Holo-[acyl-carrier-protein] synthase is a bacterial enzyme that activates acyl carrier protein by attaching its phosphopantetheine arm.

Target sequence: MIKGIGIDIVRIARMEQAIARWGTPFLTRIFHPEEIAYSQRQARPGQHFSARFAAKEALLKSLQTGIGSGIAWREIVVRTAPNGAPRLDLQGKARCIAEARGVRQIYLSLSHDQDYAIAQVILEGENR

The site is mostly helical. Trp22, Pro25 and Phe26 form a nonpolar patch, and Arg11, Arg14, Arg21 and Arg29 add positive charge nearby. The binder is an antibody Fv, with a heavy chain (HC) and a light chain (LC).

Starting design: VH: EVKLVESGGGLVKPGGSLKLSCAASGFTFSDYFMSWVRQTPEKRLEWVVSIDTADKKNYLDSVKGRFTVSRDNARNILYLQMTSLRSEDTAMYFCARIYVDFRFFIQYMDVWGAGTSVTVSS VL: DVLMTQTPLSLPVSLGDQASISCRSSQTVQDVDGDYDLDWFLQKPGQSPKLLIYKASNRFSGVPDRFSGSGSGTDFTLKISRVEAEDLGVYYCFQNYTYPYTFGGGTKLEIK

The two are predicted to dock like this:
């Protein structure tokens, strides 16, 4: 059963401007250290940061909640499988809320062009 | 109550040094960017320096190399070490808190102290 | 550096009048979303500056709705629909788009 769906789009130039303006305080507030290390190694880091931010927003939308519920951005982690496929790993309060709502499986899809990154999240679980 | 209290101003000769302090209370100091802004005798406002939560600093060019901003998050104090002072550094120096909301791309100085006066003259 | 030019330097008004203060930037202060990194402050006599408007048009918490900000291109305006005695003082525009951050020269709002 689908428990929620979320989608978000991020302008890559906005992400690049935020990084240029605020640097490390911004990155460490939003991204898990593994996400930072992965994104910074890529040819176009802003693109990868944008996709990960979009994934976090899409996850929050799929749960119909936000940062004000006590979830930290870093608790919603985009990991990369050995084959390159992205997936979400929820930690802390984000995990607790998803489990309390009966979420058993999280599906993540990422896409981008030169200007935008987009993420879609689908939550699947049992009836209840 | 959120409060900023500056101290350490005074009269000093050209070439001299002063260290300003800004005591912060009523908020989690380590979570905020901070700045020094000065007001000249002609009432012109001039941004002097900002320091972020990762200790990155940005200075007005005319003070770079002469002024050093620092913060003590354990004691909730922002400092401005001024050296090689010039007459044009004569001003009221304000401490200001910078609010940042990364999600909405917002940055503004929402809380100011009352200021401390610095006079550089022979 | 971004030069911020305010006009007029002094604005005498009667209580209840509308007041309009202009600020012009020497180059763009518009971010990639089309928002303007332009703030307005009021400094009352004997006080430190207080934030009124951020991002050109957003009222800061506690600021009365008689204050409004607008802008297009490099031209920005602060309007006060009905001036009250508590509104008197010096108004400064401020850009925080690019370093060094810069203030306008100020506009003194005073009673005729």
């Amino acid at each position: 059963m689908i428990k929620g769906i979320g989608i978000d789009i991020v302008r890559i130039a906005r992400m690049e401007q935020a990084i240029a303006r605020w640097g490390t305080p911004f990155l460490t507030r939003i991204f898990h250290p593994e996400e930072i290390a992965y994104s910074q190694r890529q040819a176009r880091p802003g693109q990868h940061f944008s996709a990960r931010f979009a994934a976090k927003e899409a996850l929050l939308k799929s749960l119909q909640t936000g940062i004000g519920s006590g979830i930290a951005w870093r608790e919603i982690v985009v990991r990369t499988a050995p084959n390159g496929a992205p997936r979400l790993d929820l930690q802390g309060k984000a995990r607790c809320i998803a489990e309390a709502r009966g979420v058993r499986q999280i599906y993540l899809s990422l896409s981008h062009d030169q200007d935008y990154a987009i993420a879609q999240v689908i939550l699947e679980g049992e009836n209840r | 109550e959120v409060k900023l209290v500056e101290s350490g101003g005074g009269l000093v000769k050209p070439g001299g040094s002063l260290k300003l302090s800004c005591a912060a209370s009523g908020f989690t100091f380590s979570d905020y960017f901070m700045s020094w802004v000065r007001q000249t005798p002609e009432k012109r406002l001039e941004w002097v320096v900002s320091i972020d939560t990762a200790d990155k600093k940005n200075y007005l060019d005319s003070v770079k190399g002469r002024f050093t901003v620092s913060r003590d998050n354990a004691r909730n104090i922002l400092y401005l070490q001024m050296t090689s002072l010039r007459s044009e550094d004569t001003a009221m120096y304000f401490c200001a808190r910078i609010y940042v909301d990364f999600r909405f791309f917002i940055q503004y100085m929402d809380v100011w102290g009352a200021g401390t006066s610095v006079t550089v003259s022979s | 550096d971004v030069l911020m030019t305010q006009t007029p330097l002094s604005l005498p008004v009667s209580l209840g009048d509308q007041a309009s203060i202009s600020c012009r930037s020497s180059q763009t202060v518009q971010d990639v979303d089309g928002d303007y990194d332009l703030d307005w402050f009021l400094q009352k006599p004997g006080q430190s500056p207080k934030l009124l408007i951020y991002k050109a048009s957003n009222r800061f918490s506690g600021v009365p709705d008689r204050f409004s900000g607008s802008g297009s291109g490099t031209d920005f305006t602060l309007k006060i629909s009905r001036v009250e005695a508590e509104d008197l003082g010096v108004y400064y525009c401020f850009q925080n788009y690019t370093y060094p951050y810069t203030f306008g020269g100020g506009t003194k709002l005073e009673i005729k």

Numbering runs sequentially along each chain, not by an antibody scheme, and residues without an HC or LC label belong to the target. Every structure and binding effect described here is a computational prediction, not a measurement. Each round is compared with the incumbent, the best design so far, which is initially the starting design.

## Round 1: HC F33Y/F102H/F105W

With HC F33Y/F102H/F105W, the design underperforms heavily in silico. In the incumbent, all three phenylalanines lie against Trp22. HC Phe33, in CDR-H1, also meets Pro25. In CDR-H3, HC Phe102 reaches Pro25, Phe26 and Arg29, while HC Phe105 covers Gln17 and Ala18.

The variant has no reliable pose, so its contacts cannot be read. Added polarity or bulk may disturb the packing, but no single substitution can be blamed.

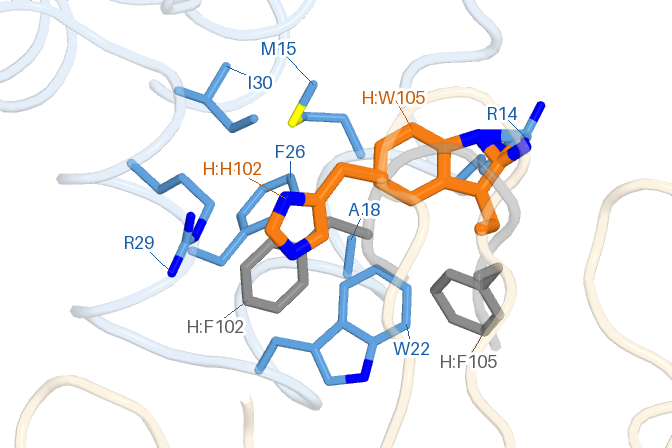
HC F105W and F102H near Arg14, Ala18, Trp22, Phe26 and Arg29, with old side chains gray, new ones orange and target residues blue. Dashes in these pictures mark polar contacts in a single prediction; the text follows the consensus of the predictions, so the two can differ.

## Round 2: HC V100E

HC V100E underperforms the incumbent in silico by a wide margin. HC Val100, in CDR-H3, rests against Trp22, and with glutamate there the complex cannot be placed with confidence. A likely reason is that burying a carboxylate against an indole ring strips away its water without supplying a charged partner.

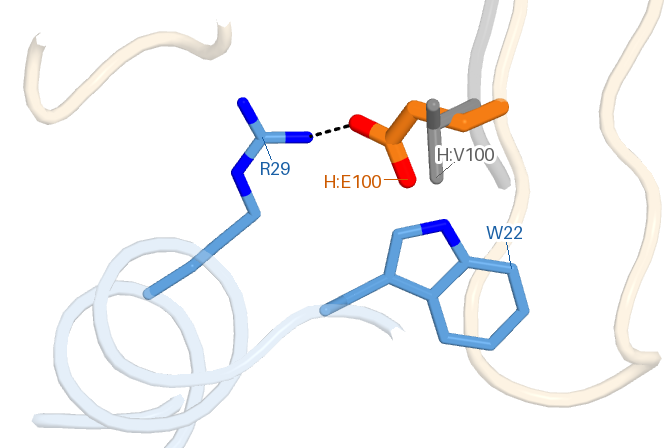
HC V100E with Trp22 and Arg29.

## Round 3: HC F33Y

On its own, HC F33Y badly underperforms in silico. Tyrosine only adds a hydroxyl to the ring that meets Trp22 and Pro25, yet no dependable pose emerges. The hydroxyl may lack room or a hydrogen-bond partner. This substitution could by itself account for round 1, which leaves the other two in that round unjudged.

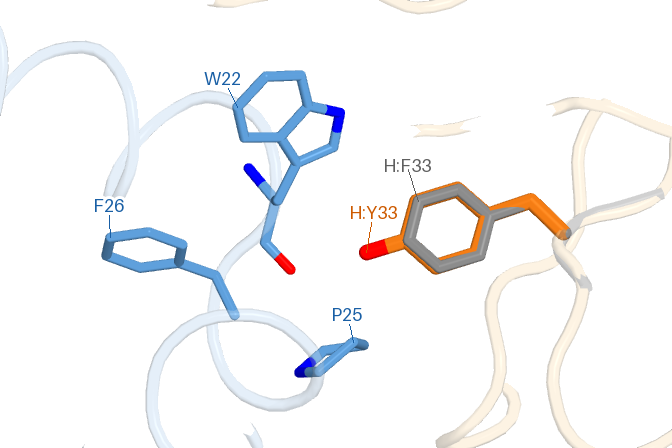
HC F33Y, laid onto the earlier design's pose, with Trp22, Pro25 and Phe26.

## Round 4: HC F105Y and LC V32Y/Y101F

Combining HC F105Y with LC V32Y/Y101F gives a design that greatly underperforms in silico. LC Val32, in CDR-L1, sits against Arg14 and Gln17 while its backbone hydrogen-bonds to Arg11 and Gln17. LC Tyr101, in CDR-L3, only grazes Arg21. A tyrosine could crowd the space held by LC Val32 or HC Phe105, but without a trustworthy pose that remains a guess.

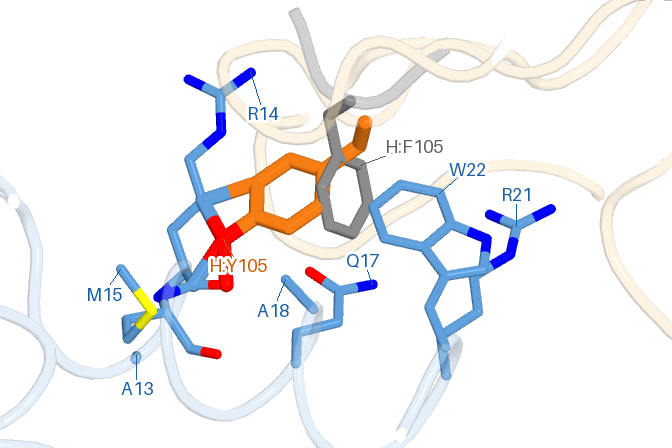
HC F105Y with Arg14, Gln17, Ala18, Arg21 and Trp22.

## Round 5: HC T53Q

HC T53Q underperforms in silico. HC Thr53, in CDR-H2, brushes Pro25, and the longer glutamine adds only a faint touch on Arg29. Meanwhile HC Ala54 loses Thr24, and LC Asn96 loses its hydrogen bonding to Arg21. A substitution at the rim thus appears able to unsettle contacts on the other chain.

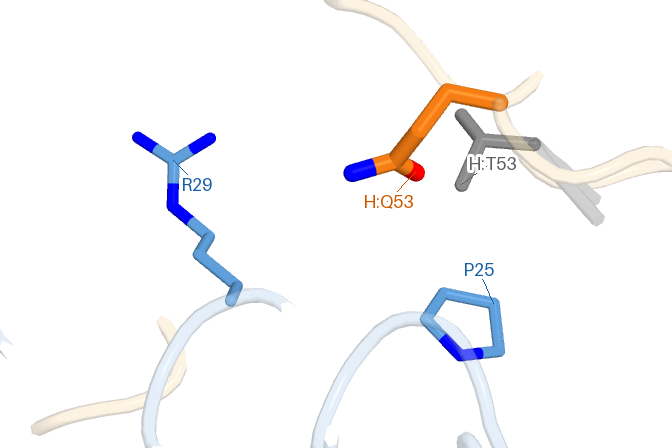
HC T53Q with Pro25 and Arg29.

## Round 6: LC Y101F

Tested alone, LC Y101F underperforms severely in silico. Removing the hydroxyl leaves no credible pose, which the tyrosine's marginal contact with Arg21 does not explain. The residue may instead support the binder's own loops. This substitution could also account for round 4 without help from the other two.

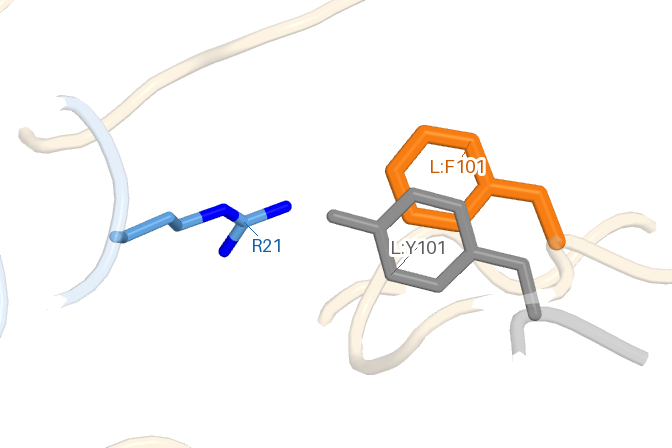
LC Y101F with Arg21.

## Round 7: HC F33L/F102K/I106N

The variant HC F33L/F102K/I106N underperforms by a long way in silico, and its pose is unresolved. It removes two aromatic rings from the Trp22 and Pro25 patch and makes HC Ile106, a CDR-H3 residue just within reach of Trp22, polar. Lysine would also bring positive charge near Arg29. Each is a plausible cost, but they cannot be separated here.

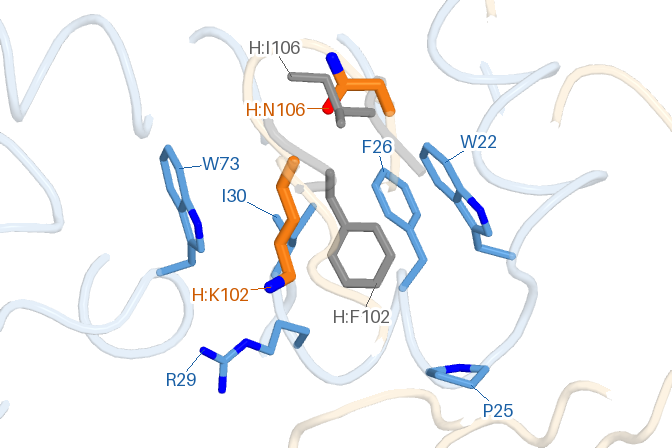
HC F102K and I106N with Trp22, Pro25, Phe26, Arg29 and Trp73.

## Round 8: HC V100I

HC V100I outperforms the incumbent in silico and replaces it. Isoleucine keeps valine's branched, nonpolar character and its contact with Trp22, and the extra carbon may fill the space better. Together with round 2, this suggests that the position prefers a hydrocarbon side chain.

The surroundings shift too. HC Phe105 trades Gln17 for Phe26, HC Ala54 leaves Thr24, and the backbone of HC Arg103 loses its hydrogen bond to Arg14. A design can improve while shedding contacts.

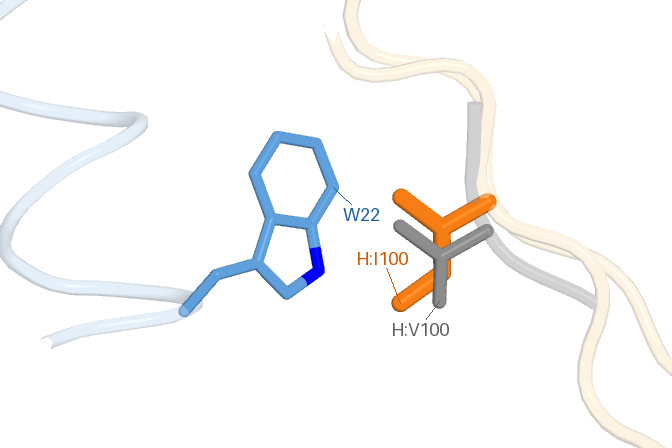
HC V100I with Trp22.

## Round 9: HC D31E/T53D/F105A

Carrying HC D31E/T53D/F105A, the design underperforms sharply in silico and has no reliable pose. HC Asp31, in CDR-H1, and HC Thr53 have only glancing contacts, with Arg29 and Pro25 respectively. HC Phe105, however, now spans Arg14, Ala18, Trp22 and Phe26. Cutting it to a methyl group probably leaves a cavity, though the two acidic substitutions may contribute.

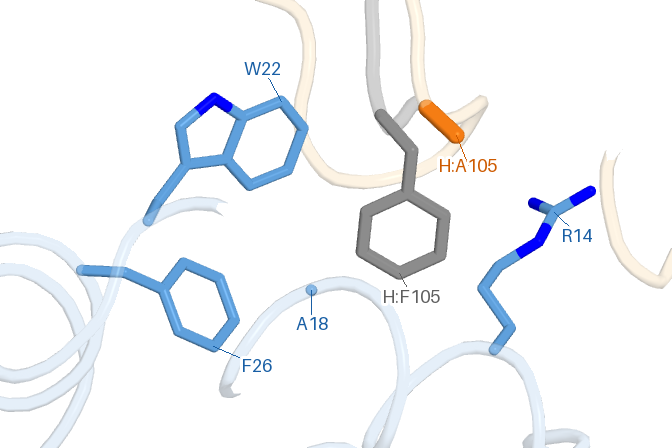
HC F105A with Arg14, Ala18, Trp22 and Phe26.

## Round 10: LC D31N

In silico, LC D31N underperforms. Aspartate and asparagine at this CDR-L1 position both just skim Gln17. HC Phe105 swings back from Phe26 to Gln17, and the backbones of HC Arg103 and LC Val32 regain hydrogen bonds to Arg14 and Arg11. These contacts do not explain the decline. Losing a negative charge near several arginines might.

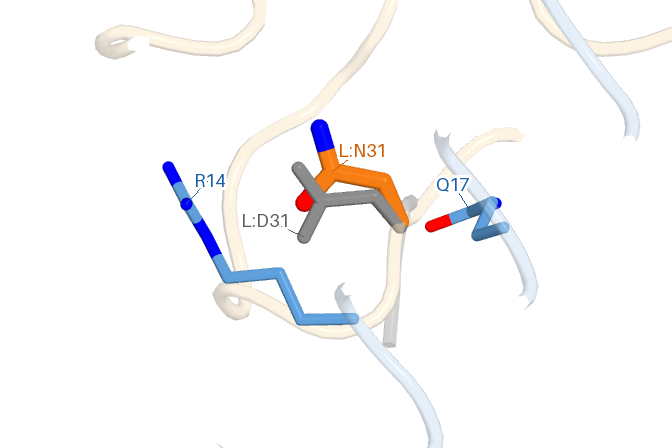
LC D31N with Arg14 and Gln17.

## Round 11: HC F105Q

HC F105Q performs on a par with the incumbent in silico and is not adopted. Glutamine still lies against Arg14, Ala18 and Trp22. It gives up Phe26 but hydrogen-bonds to Gln17 and the backbone of Arg14. Elsewhere, the backbone bonds from HC Arg103 to Arg14 and LC Val32 to Arg11 return, while LC Val32 leaves Ala13.

Polar bonds seem to offset the lost ring, so this position need not be aromatic.

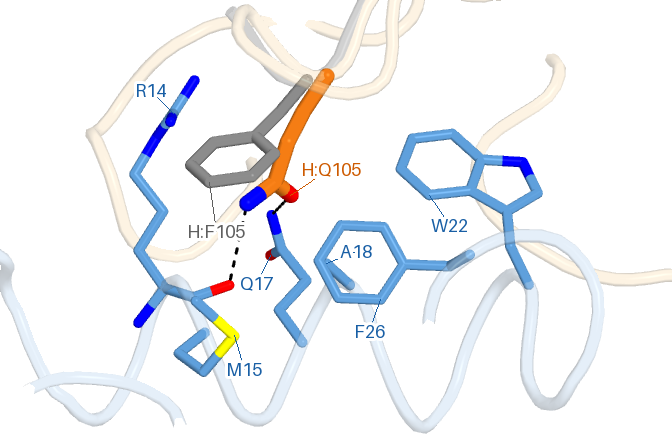
HC F105Q with Arg14, Gln17, Ala18, Trp22 and Phe26.

## Round 12: HC D52V and LC V32F/Y97S

Together, HC D52V and LC V32F/Y97S underperform drastically in silico. In the incumbent, HC Asp52 in CDR-H2 rests on Pro25, LC Val32 nestles among Ala13, Arg14 and Gln17, and LC Tyr97 in CDR-L3 grazes Gln17. The variant yields no convincing pose. As in round 4, an aromatic ring may be too large a replacement for LC Val32, but neither round isolates it.

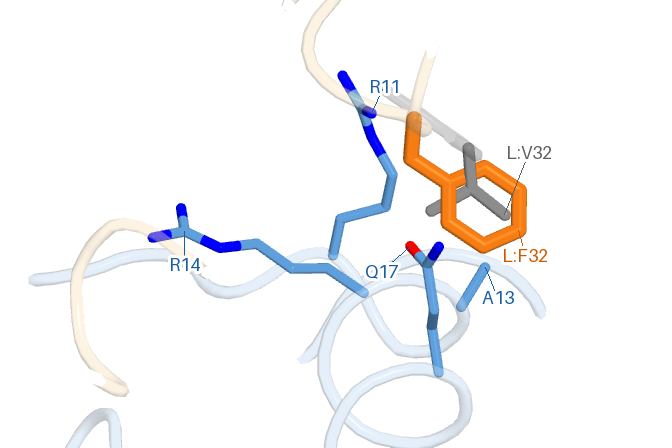
LC V32F with Arg11, Ala13, Arg14 and Gln17.

## Round 13: HC F104L/F105Q and LC Y101W

With HC F104L/F105Q and LC Y101W, the design outperforms in silico and becomes the incumbent. HC Phe104, in CDR-H3, hardly reaches Arg14, whereas HC Leu104 hydrogen-bonds to it through the backbone. HC Gln105 repeats its contacts from round 11, with the same shifts at HC Arg103 and LC Val32. LC Trp101 has no stable target contact, and Arg21 loses its packing with HC Gln107 and its bond to the LC Asn96 backbone.

Since HC F105Q alone is neutral, the gain presumably needs at least one of the other substitutions. The smaller leucine may let the loop settle against Arg14, or tryptophan may brace the binder internally.

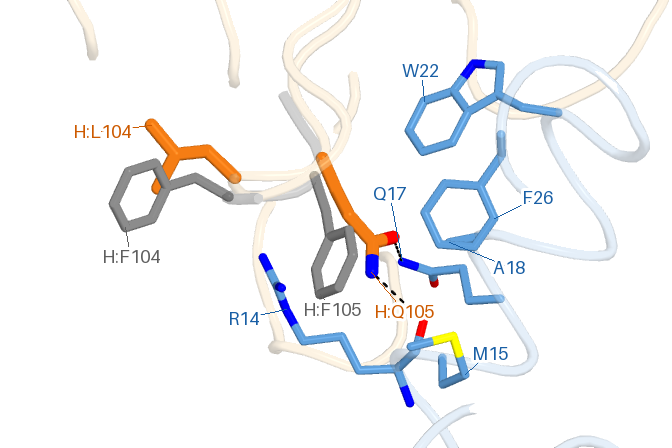
HC F105Q and F104L with Arg14, Gln17, Ala18, Trp22 and Phe26.

## Round 14: LC Y97E

LC Y97E underperforms the new incumbent in silico. Tyrosine here now only brushes Arg21, while glutamate forms a salt bridge with it, so the contacts do not account for the result. An exposed salt bridge often gains little over contact with water, and here it may not make up for the missing ring.

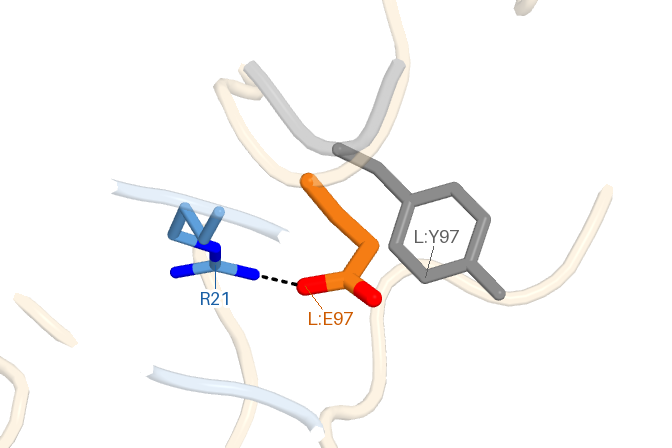
LC Y97E with Arg21.

## Round 15: HC F33T/D52S and LC D33S

The combination of HC F33T/D52S and LC D33S markedly underperforms in silico. HC Thr33 no longer holds Trp22 or Pro25, and HC Ser52 scarcely reaches Pro25. In CDR-L1, LC Asp33 forms salt bridges with Arg11 and Arg14, but serine offers only a hydrogen bond to Arg14. Nonpolar packing and charge pairing erode together, so their shares of the loss are unknown.

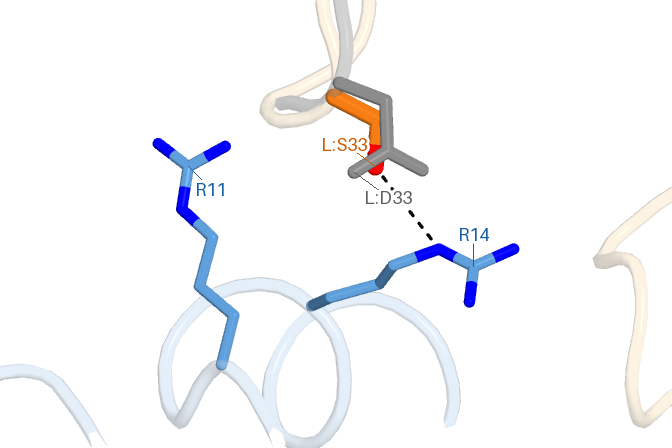
LC D33S with Arg11 and Arg14.

## Round 16: HC A54V and LC D37Q/Y97D

HC A54V with LC D37Q/Y97D roughly matches the incumbent in silico, which stays in place. HC Val54, in CDR-H2, covers Thr24 and Pro25 as alanine does. In CDR-L1, the salt bridge from LC Asp37 to Arg21 fades to a light touch by glutamine, and LC Asp97 makes no lasting target contact.

Possible compensation comes from LC Asn96 bonding to Arg21 again and LC Asp31 settling against Gln17. An unfavorable approach between Arg21 and LC Lys55, in CDR-L2, also disappears.

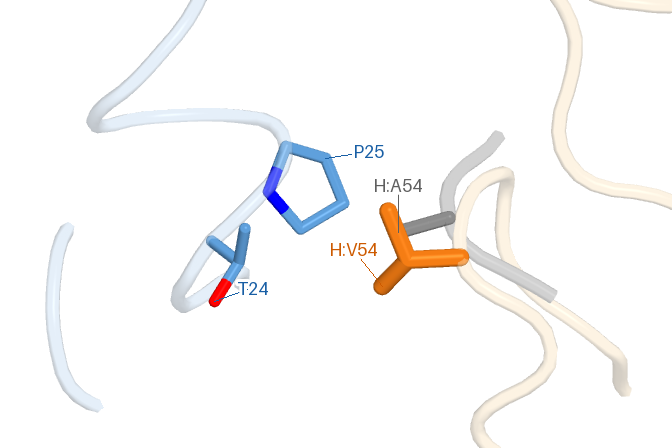
HC A54V with Thr24 and Pro25.

## Round 17: LC D37N

LC D37N comes out about level in silico and is not kept. Asparagine replaces the salt bridge to Arg21 with a hydrogen bond. Again LC Asn96 bonds to Arg21, and LC Lys55 is no longer close to it. These changes may balance, suggesting that neutral polar partners serve this arginine about as well as an acid.

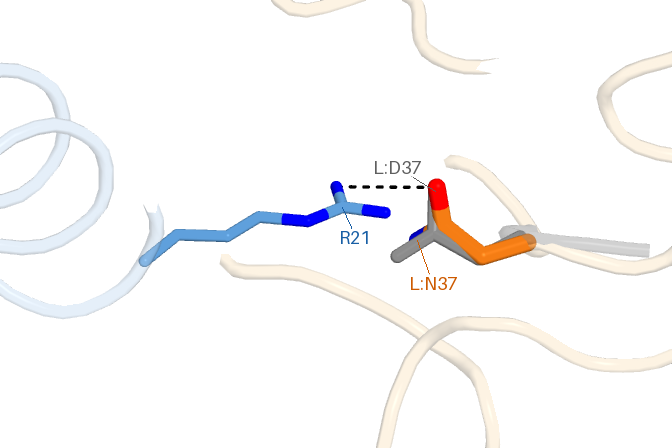
LC D37N with Arg21.

## What the target wants

The best design is the incumbent from round 13, carrying HC V100I/F104L/F105Q and LC Y101W. It far outperforms the starting design in silico, although its predicted interface is only moderately confident.

Final design: VH: EVKLVESGGGLVKPGGSLKLSCAASGFTFSDYFMSWVRQTPEKRLEWVVSIDTADKKNYLDSVKGRFTVSRDNARNILYLQMTSLRSEDTAMYFCARIYIDFRLQIQYMDVWGAGTSVTVSS VL: DVLMTQTPLSLPVSLGDQASISCRSSQTVQDVDGDYDLDWFLQKPGQSPKLLIYKASNRFSGVPDRFSGSGSGTDFTLKISRVEAEDLGVYYCFQNYTYPWTFGGGTKLEIK

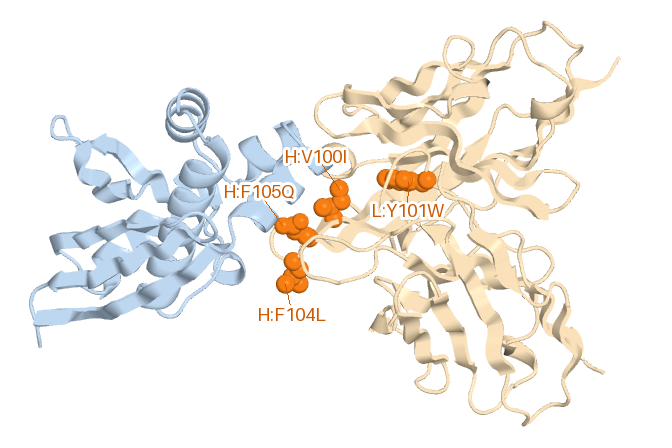
The final complex, with the target pale blue, the binder pale orange and side chains that differ from the start as orange spheres.

The predictions favor a close nonpolar fit around Trp22 and Pro25. That means phenylalanine at HC 33, where even tyrosine is costly, and isoleucine at HC 100, where glutamate should be avoided. HC Phe102 also spans this patch and seems worth keeping, though it is never changed alone.

Around Arg14 and Gln17, they favor a side chain at HC 105 that fills the space, either phenylalanine or a hydrogen-bonding glutamine. The best design pairs that glutamine with HC Leu104 and LC Trp101. It also retains the compact LC Val32, the salt bridges from LC Asp33 to Arg11 and Arg14, and HC Arg103, which rests on Trp73 and now pairs with Glu57. None of these three is tested singly.

At Arg21, the predictions are less demanding about charge: aspartate and asparagine do equally well at LC 37, and glutamate at LC 97 does worse despite its salt bridge. Finally, they favor caution at positions with little target contact, since glutamine at HC 53, asparagine at LC 31 and especially phenylalanine at LC 101 each set the design back.